# Nanobody designs against Achromobacter valyl-tRNA synthetase

Target, valyl-tRNA synthetase from Achromobacter (possibly a single domain): MYLRLISTAVALAATSAVFGASVSAEDRKACSVTSSLGKTVMQARQAGMPMSELMDVFSKPGRADDGEFGRSLVDWAFEDPRYSTEEAKERAIRDFENEVYRACYQRAKERASQK

Starting nanobody, numbered sequentially: QVQLVESGGGLVQAGGSLRLSCAASGNILIILNGGWYRQTPGSQRELVATINALSTNSAGNTNYVDSVKGRFTISGDNAKNTVYLQMSSLKPEDTAVYYCNLKAYDLDEGGDYNYWGQGTQVTVSS

Computed backbone of the complex, before any changes:
Amino acid sequence: MYLRLISTAVALAATSAVFGASVSAEDRKACSVTSSLGKTVMQARQAGMPMSELMDVFSKPGRADDGEFGRSLVDWAFEDPRYSTEEAKERAIRDFENEVYRACYQRAKERASQK
Amino acid sequence: QVQLVESGGGLVQAGGSLRLSCAASGNILIILNGGWYRQTPGSQRELVATINALSTNSAGNTNYVDSVKGRFTISGDNAKNTVYLQMSSLKPEDTAVYYCNLKAYDLDEGGDYNYWGQGTQVTVSS
């Protein structure tokens, strides 16, 4: 019972550190909350709310500081046209929610793998 | 916690007017939709009026049950997190408990949810 077991344990500890770069449950939850906000922003866009009014929603004084991120979601959502049918509007809303989640998840993946 | 505060109900003579208000308390970003429903004893709750509170044009996204068209007007004010029902030319058949429903984005829960008021009595005497 051996010095070699000690050496094997050290090697396993090093390889475990390499495998620890996964996206956390907390980051996935944050991405779900973020994408739900994106969904609401696209719902407002497709309902015909002007960009300036939607920007003002995220600019109210005394609000917690989600405002700059919310305004970036508004800017992003207005790259899409306002569709004319309810089916196309629902698709645009769902697709934007997924795009926001994907962007959030990619950033979380990069953070988890960065050093 | 989000709560709806209804006001403006009461007793009124036929032909009179009332204005119902429904204000959302709590950490609400925006109201997406609002609605007013009514119920008499022994009946199902019926839709009265709805508004897409995200729409900004006055010709926009309101709907009414036929029996109230031209007499009732639904409106919203996202700055105050409030939806209104202006009721004019009231009739005895408008007597009911009126319930507010709001769909709103809740900043504490991180999503959109439906909320119901506890109801306010409207009684129209002939």

All structures and binding outcomes here are computed, and none has been measured.

## Design 1: Y105T

The binder's Y105, in CDR3, hydrogen-bonds to target S36 and lies against S36, L37 and T40. What happens with threonine there?

Prediction: Binding is far weaker, and the nanobody cannot be placed with confidence. Threonine keeps a hydroxyl but probably lacks the reach and broad ring needed to cover this helix.

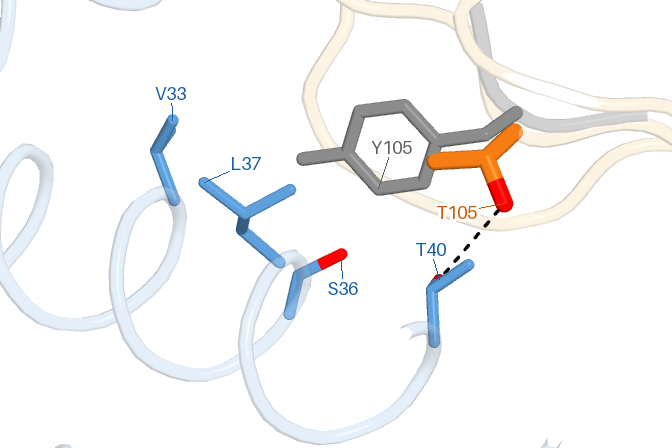
Y105T beside target V33, S36, L37 and T40, with the old side chain gray, the new one orange and target residues blue. Throughout, dashed lines are the polar contacts of just the one model drawn; the text goes by what most predictions agree on, which may be fewer bonds.

## Design 2: D112P

D112, also in CDR3, only grazes target Q43. How does proline fare in its place?

Prediction: The modelled interface deteriorates sharply, leaving no reliable pose. So slight a contact hardly explains this; proline may constrain the loop's backbone unfavorably.

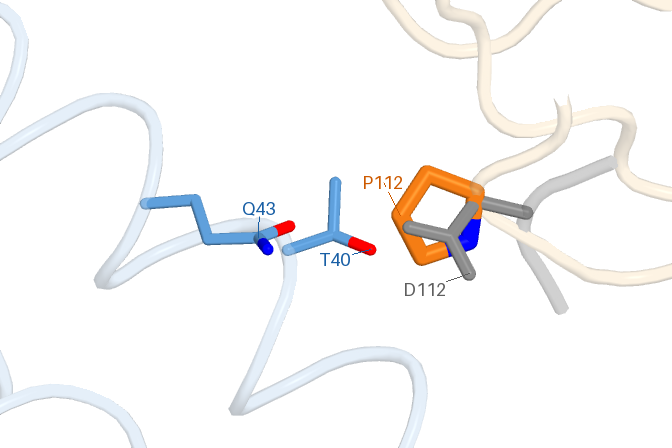
D112P with target T40 and Q43.

## Design 3: L54Q

In CDR2, the binder's L54 rests on target Q43, A44, A47 and M49. What does glutamine do here?

Prediction: Binding is weaker. Q54 merely brushes M49, although binder L32 gains contact with target T40. A polar amide probably suits this largely nonpolar patch less well than leucine.

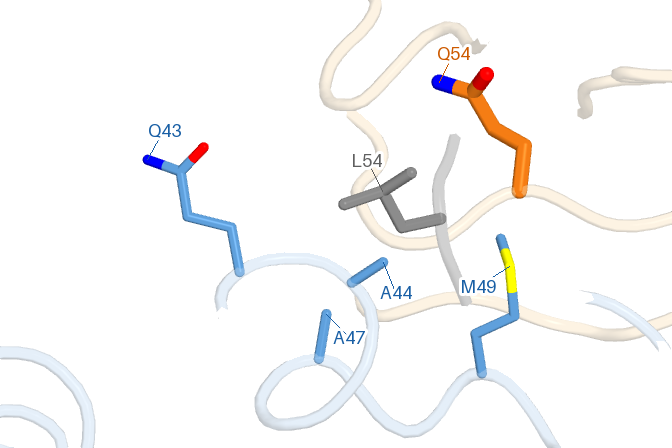
L54Q with target Q43, A44, A47 and M49.

## Design 4: S55A

The neighboring binder residue, S55, lightly touches target A47. What follows from removing its hydroxyl?

Prediction: The modelled interface improves, and this becomes the parent sequence. A55 makes the same light contact, but elsewhere binder Y105 gains hydrogen bonds to the backbone of target V33 and L37, and the backbone of binder N78 bonds to target K60. The benefit may be indirect, through how the nanobody sits.

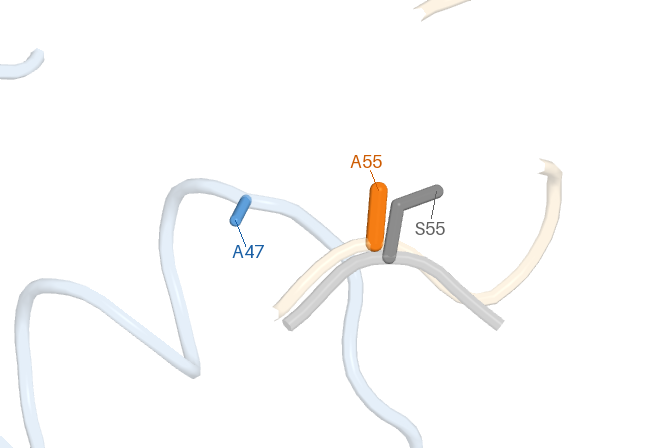
S55A next to target A47.

## Design 5: L54S/D112L

In the new parent, L54 lies against target Q43 and A44, while D112 hydrogen-bonds to target T40. What if the first turns polar and the second nonpolar?

Prediction: Binding is much weaker, with no trustworthy pose. Serine offers less packing surface and leucine's side chain cannot hydrogen-bond, so either change could be responsible.

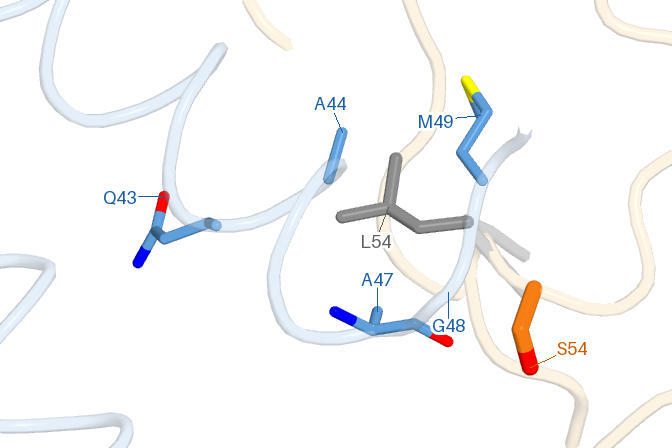
L54S with target Q43, A44, A47, G48 and M49.

## Design 6: L29F

L29, in CDR1, nestles against target V57 and F58. How does a larger, aromatic residue compare?

Prediction: A steep deterioration leaves the modelled complex without a dependable pose. Phenylalanine is still hydrophobic, which suggests that size and shape matter at this spot.

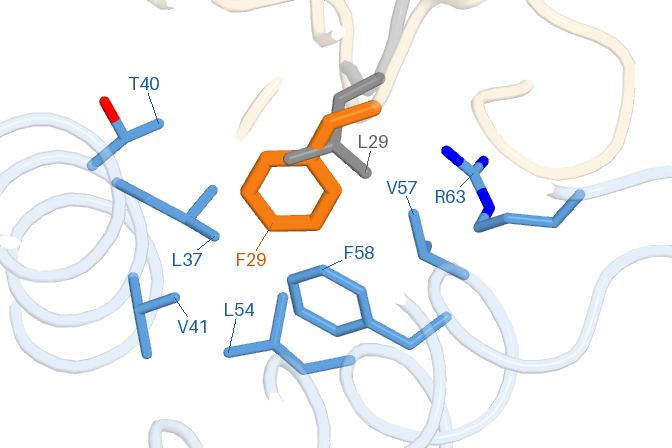
L29F among target residues including L37, V57, F58 and R63.

## Design 7: T56S/D112Q

T56 in CDR2 contacts target P50, and D112 hydrogen-bonds to target T40. What comes of shrinking one and making the other longer and neutral?

Prediction: Binding is stronger, and both changes enter the parent sequence. S56 hydrogen-bonds to the backbone of target G48, while Q112 bonds to T40 and Q43, plausibly thanks to its longer reach. Binder L32 now meets T40, though Y105 loses its bond to the L37 backbone. Neither change can be credited alone.

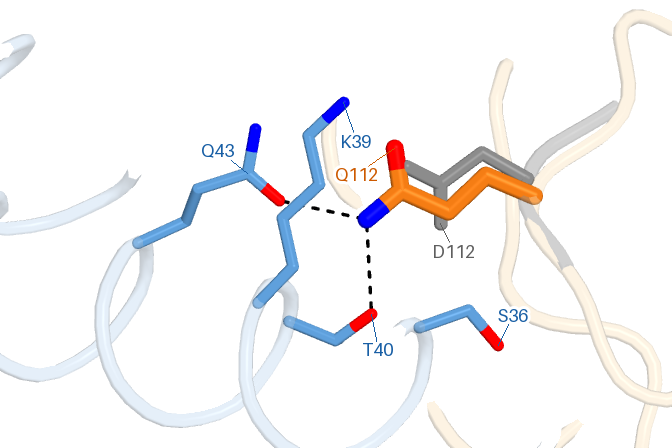
D112Q with target S36, K39, T40 and Q43.

## Design 8: Q112P

The binder's Q112 now hydrogen-bonds to target T40 and Q43. What does proline do in this setting?

Prediction: The modelled interface deteriorates severely, and no convincing pose emerges. Proline removes the side-chain amide, but since it also did poorly in place of aspartate, backbone restriction may contribute.

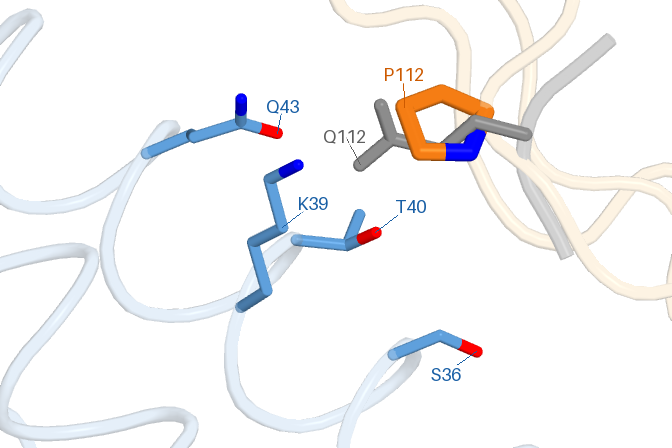
Q112P with target S36, K39, T40 and Q43.

## Design 9: L32F/Y105F

L32 in CDR1 leans on target T40. Y105 covers S36, L37 and T40 and hydrogen-bonds to S36 and the V33 backbone. What if both become phenylalanine?

Prediction: Binding is far weaker. Both rings keep their predecessors' packing contacts, but F105 has no hydroxyl for hydrogen bonding. The bonds from binder S56 to target G48 and binder G110 to target S36 also disappear. The missing hydroxyl is a plausible cause, though the bulk of F32 could matter too.

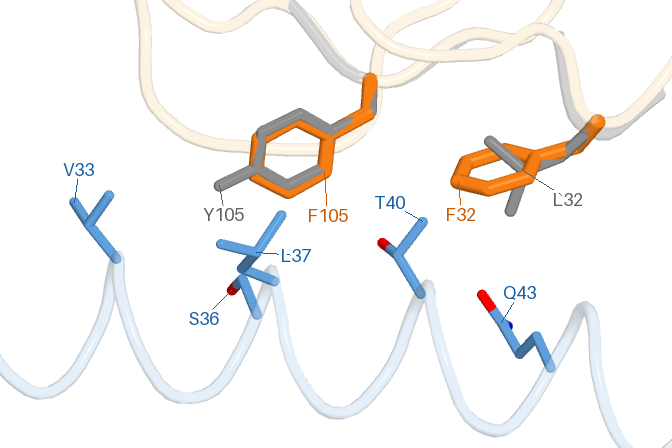
L32F/Y105F with target V33, S36, L37, T40 and Q43.

## Design 10: L29G/L32G

Binder L29 contacts target V57 and F58, and L32 contacts target T40. What is the effect of removing both side chains?

Prediction: Binding drops steeply, and the nanobody's position becomes uncertain. Glycines probably strip away nonpolar packing and loosen CDR1, but the two changes' shares cannot be separated.

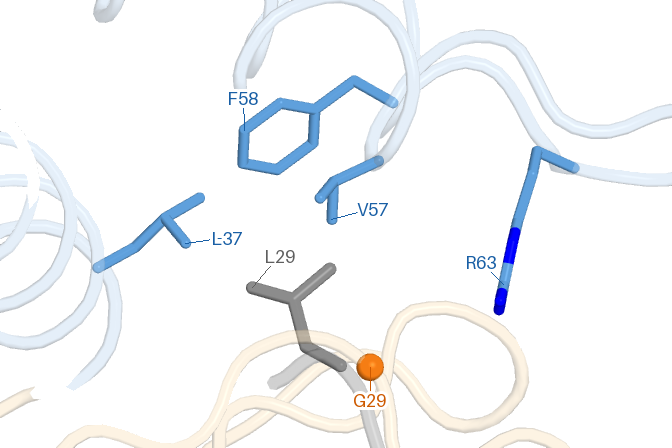
L29G with target L37, V57, F58 and R63.

## Design 11: I30N

I30, another CDR1 residue, sits against target M49 and V57. How does asparagine compare?

Prediction: The modelled interface deteriorates greatly and yields no credible pose. Asparagine is close to isoleucine in size, so the likely trouble is a polar amide facing hydrophobic side chains.

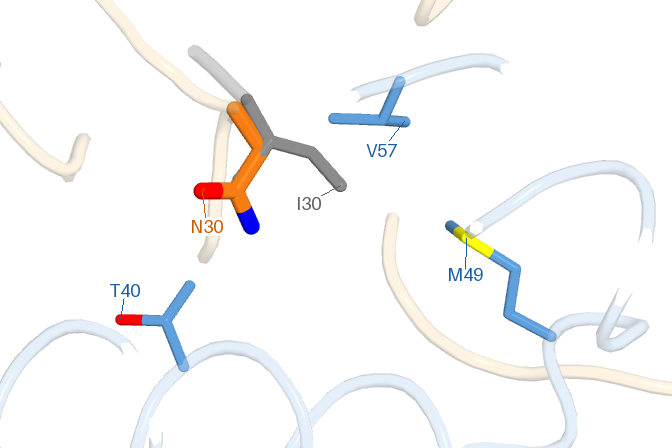
I30N, laid onto the parent's pose, with target T40, M49 and V57.

## Design 12: L54G

The binder's L54 still rests on target Q43 and A44. What happens with no side chain there?

Prediction: Binding is weaker. G54 only skims target M49, and binder S56 loses its bond to the G48 backbone. As with glutamine, the loss probably reflects leucine's missing nonpolar contact.

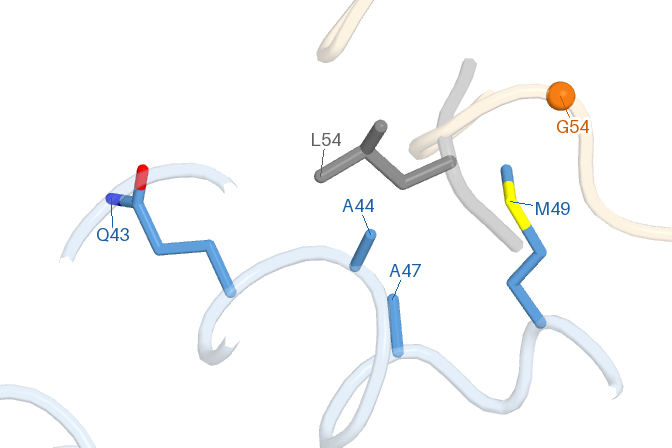
L54G with target Q43, A44, A47 and M49.

## Design 13: A104L

A104, just before Y105 in CDR3, has no consistent contact with the target. What does leucine do there?

Prediction: The modelled interface improves, and A104L joins the parent sequence. L104 makes no lasting target contact either, and the bond from binder S56 to target G48 is lost. The contacts do not explain the gain; leucine might support the loop from within.

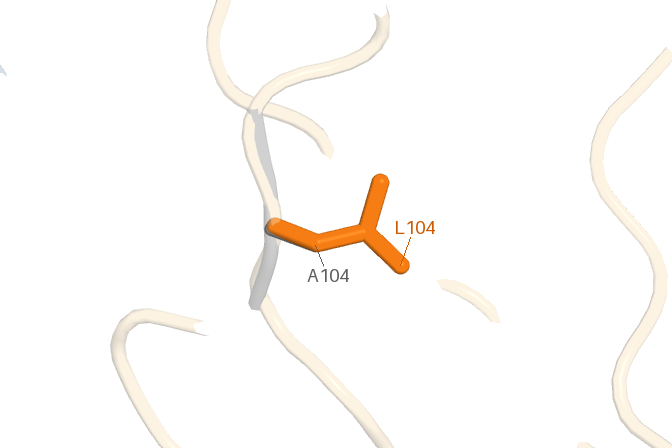
A104L, with no target residue near enough to be drawn.

## Design 14: L54N/G111K

Binder L54 contacts target Q43 and A44, while G111 in CDR3 grazes target S36. How do asparagine and lysine fare together?

Prediction: Binding is much weaker. N54 hydrogen-bonds to the target's G48 backbone, and K111 still only brushes S36. However, binder Y105 loses its bonds to V33 and S36, as does G110 to S36. Lysine may disturb CDR3 while asparagine gives up nonpolar packing; neither effect is isolated.

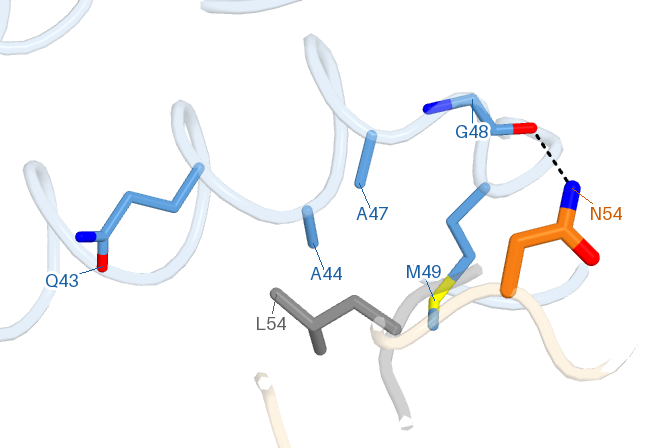
L54N with target Q43, A44, A47, G48 and M49.

## Design 15: L29M/G111Y

The binder's L29 lies against target V57 and F58, and G111 is just in touch with S36. What follows from methionine and tyrosine at these positions?

Prediction: The modelled interface deteriorates heavily, with no reliable placement. Methionine may fit less snugly than branched leucine, tyrosine may crowd CDR3, or both.

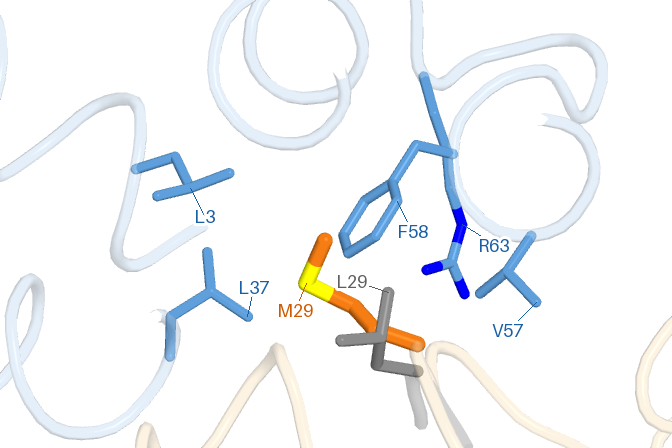
L29M among target residues including L37, V57, F58 and R63.

## Design 16: G111L

Binder G111 makes only glancing contact with target S36. What happens when it alone becomes leucine?

Prediction: Binding is far weaker, and the pose shifts. L111 finds no stable target contact, and the hydrogen bonds from binder Y105 and G110 to the V33–S36 stretch vanish. Glycine probably allows a turn or close approach that a bulky residue prevents, consistent with the lysine and tyrosine designs.

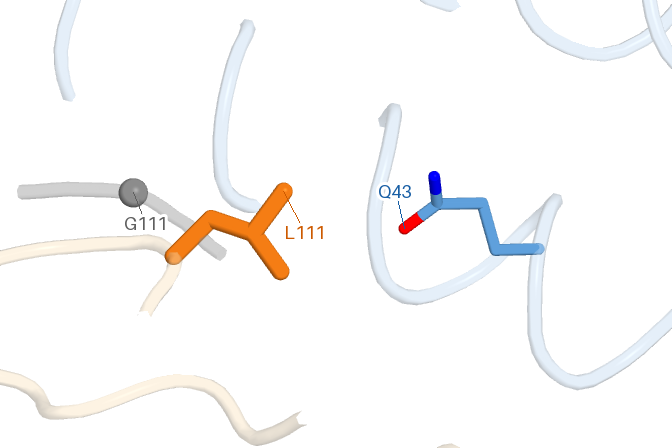
G111L near target Q43, with the old binder laid onto the new pose.

## The resulting nanobody

Design 13 is the best overall, carrying S55A/T56S/A104L/D112Q. Its modelled interface is confident, and its predicted binding is far stronger than that of the starting nanobody.

Final sequence: QVQLVESGGGLVQAGGSLRLSCAASGNILIILNGGWYRQTPGSQRELVATINALASNSAGNTNYVDSVKGRFTISGDNAKNTVYLQMSSLKPEDTAVYYCNLKLYDLDEGGQYNYWGQGTQVTVSS

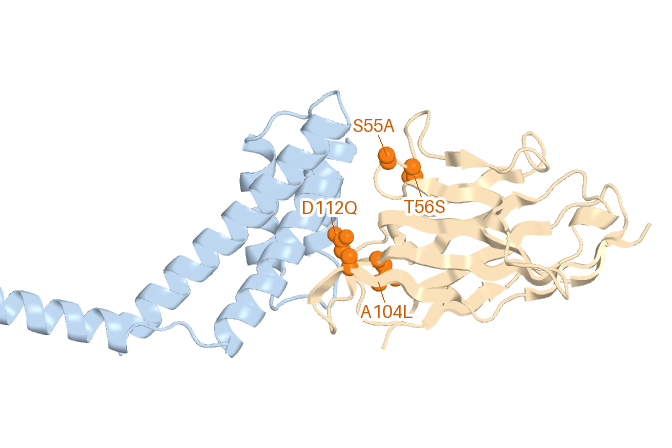
The whole final complex, with the target pale blue, the binder pale orange and side chains that differ from the start as orange spheres.

## What does this target want from a binder?

The predictions favor aliphatic side chains in CDR1 and CDR2: L29 against target V57 and F58, I30 against M49, L32 against T40, and L54 against Q43 and A44. The evidence for L32 comes only from paired changes.

In CDR3, they favor packing combined with hydrogen bonds along the target helix from V33 to Q43. Y105 supplies a ring over S36, L37 and T40 and a hydroxyl for V33 and S36. The G110 backbone bonds to S36, and Q112 reaches T40 and Q43, although its benefit is seen only together with S56. Beyond that helix, binder L107 rests on target R63. A55 and L104 are also favored, apparently for indirect reasons.

The predictions argue against phenylalanine at binder position 29, asparagine at 30, glycine or polar residues at 54, threonine at 105, bulk at 111 and proline at 112. Even positions with little target contact, such as 111, can strongly affect predicted binding.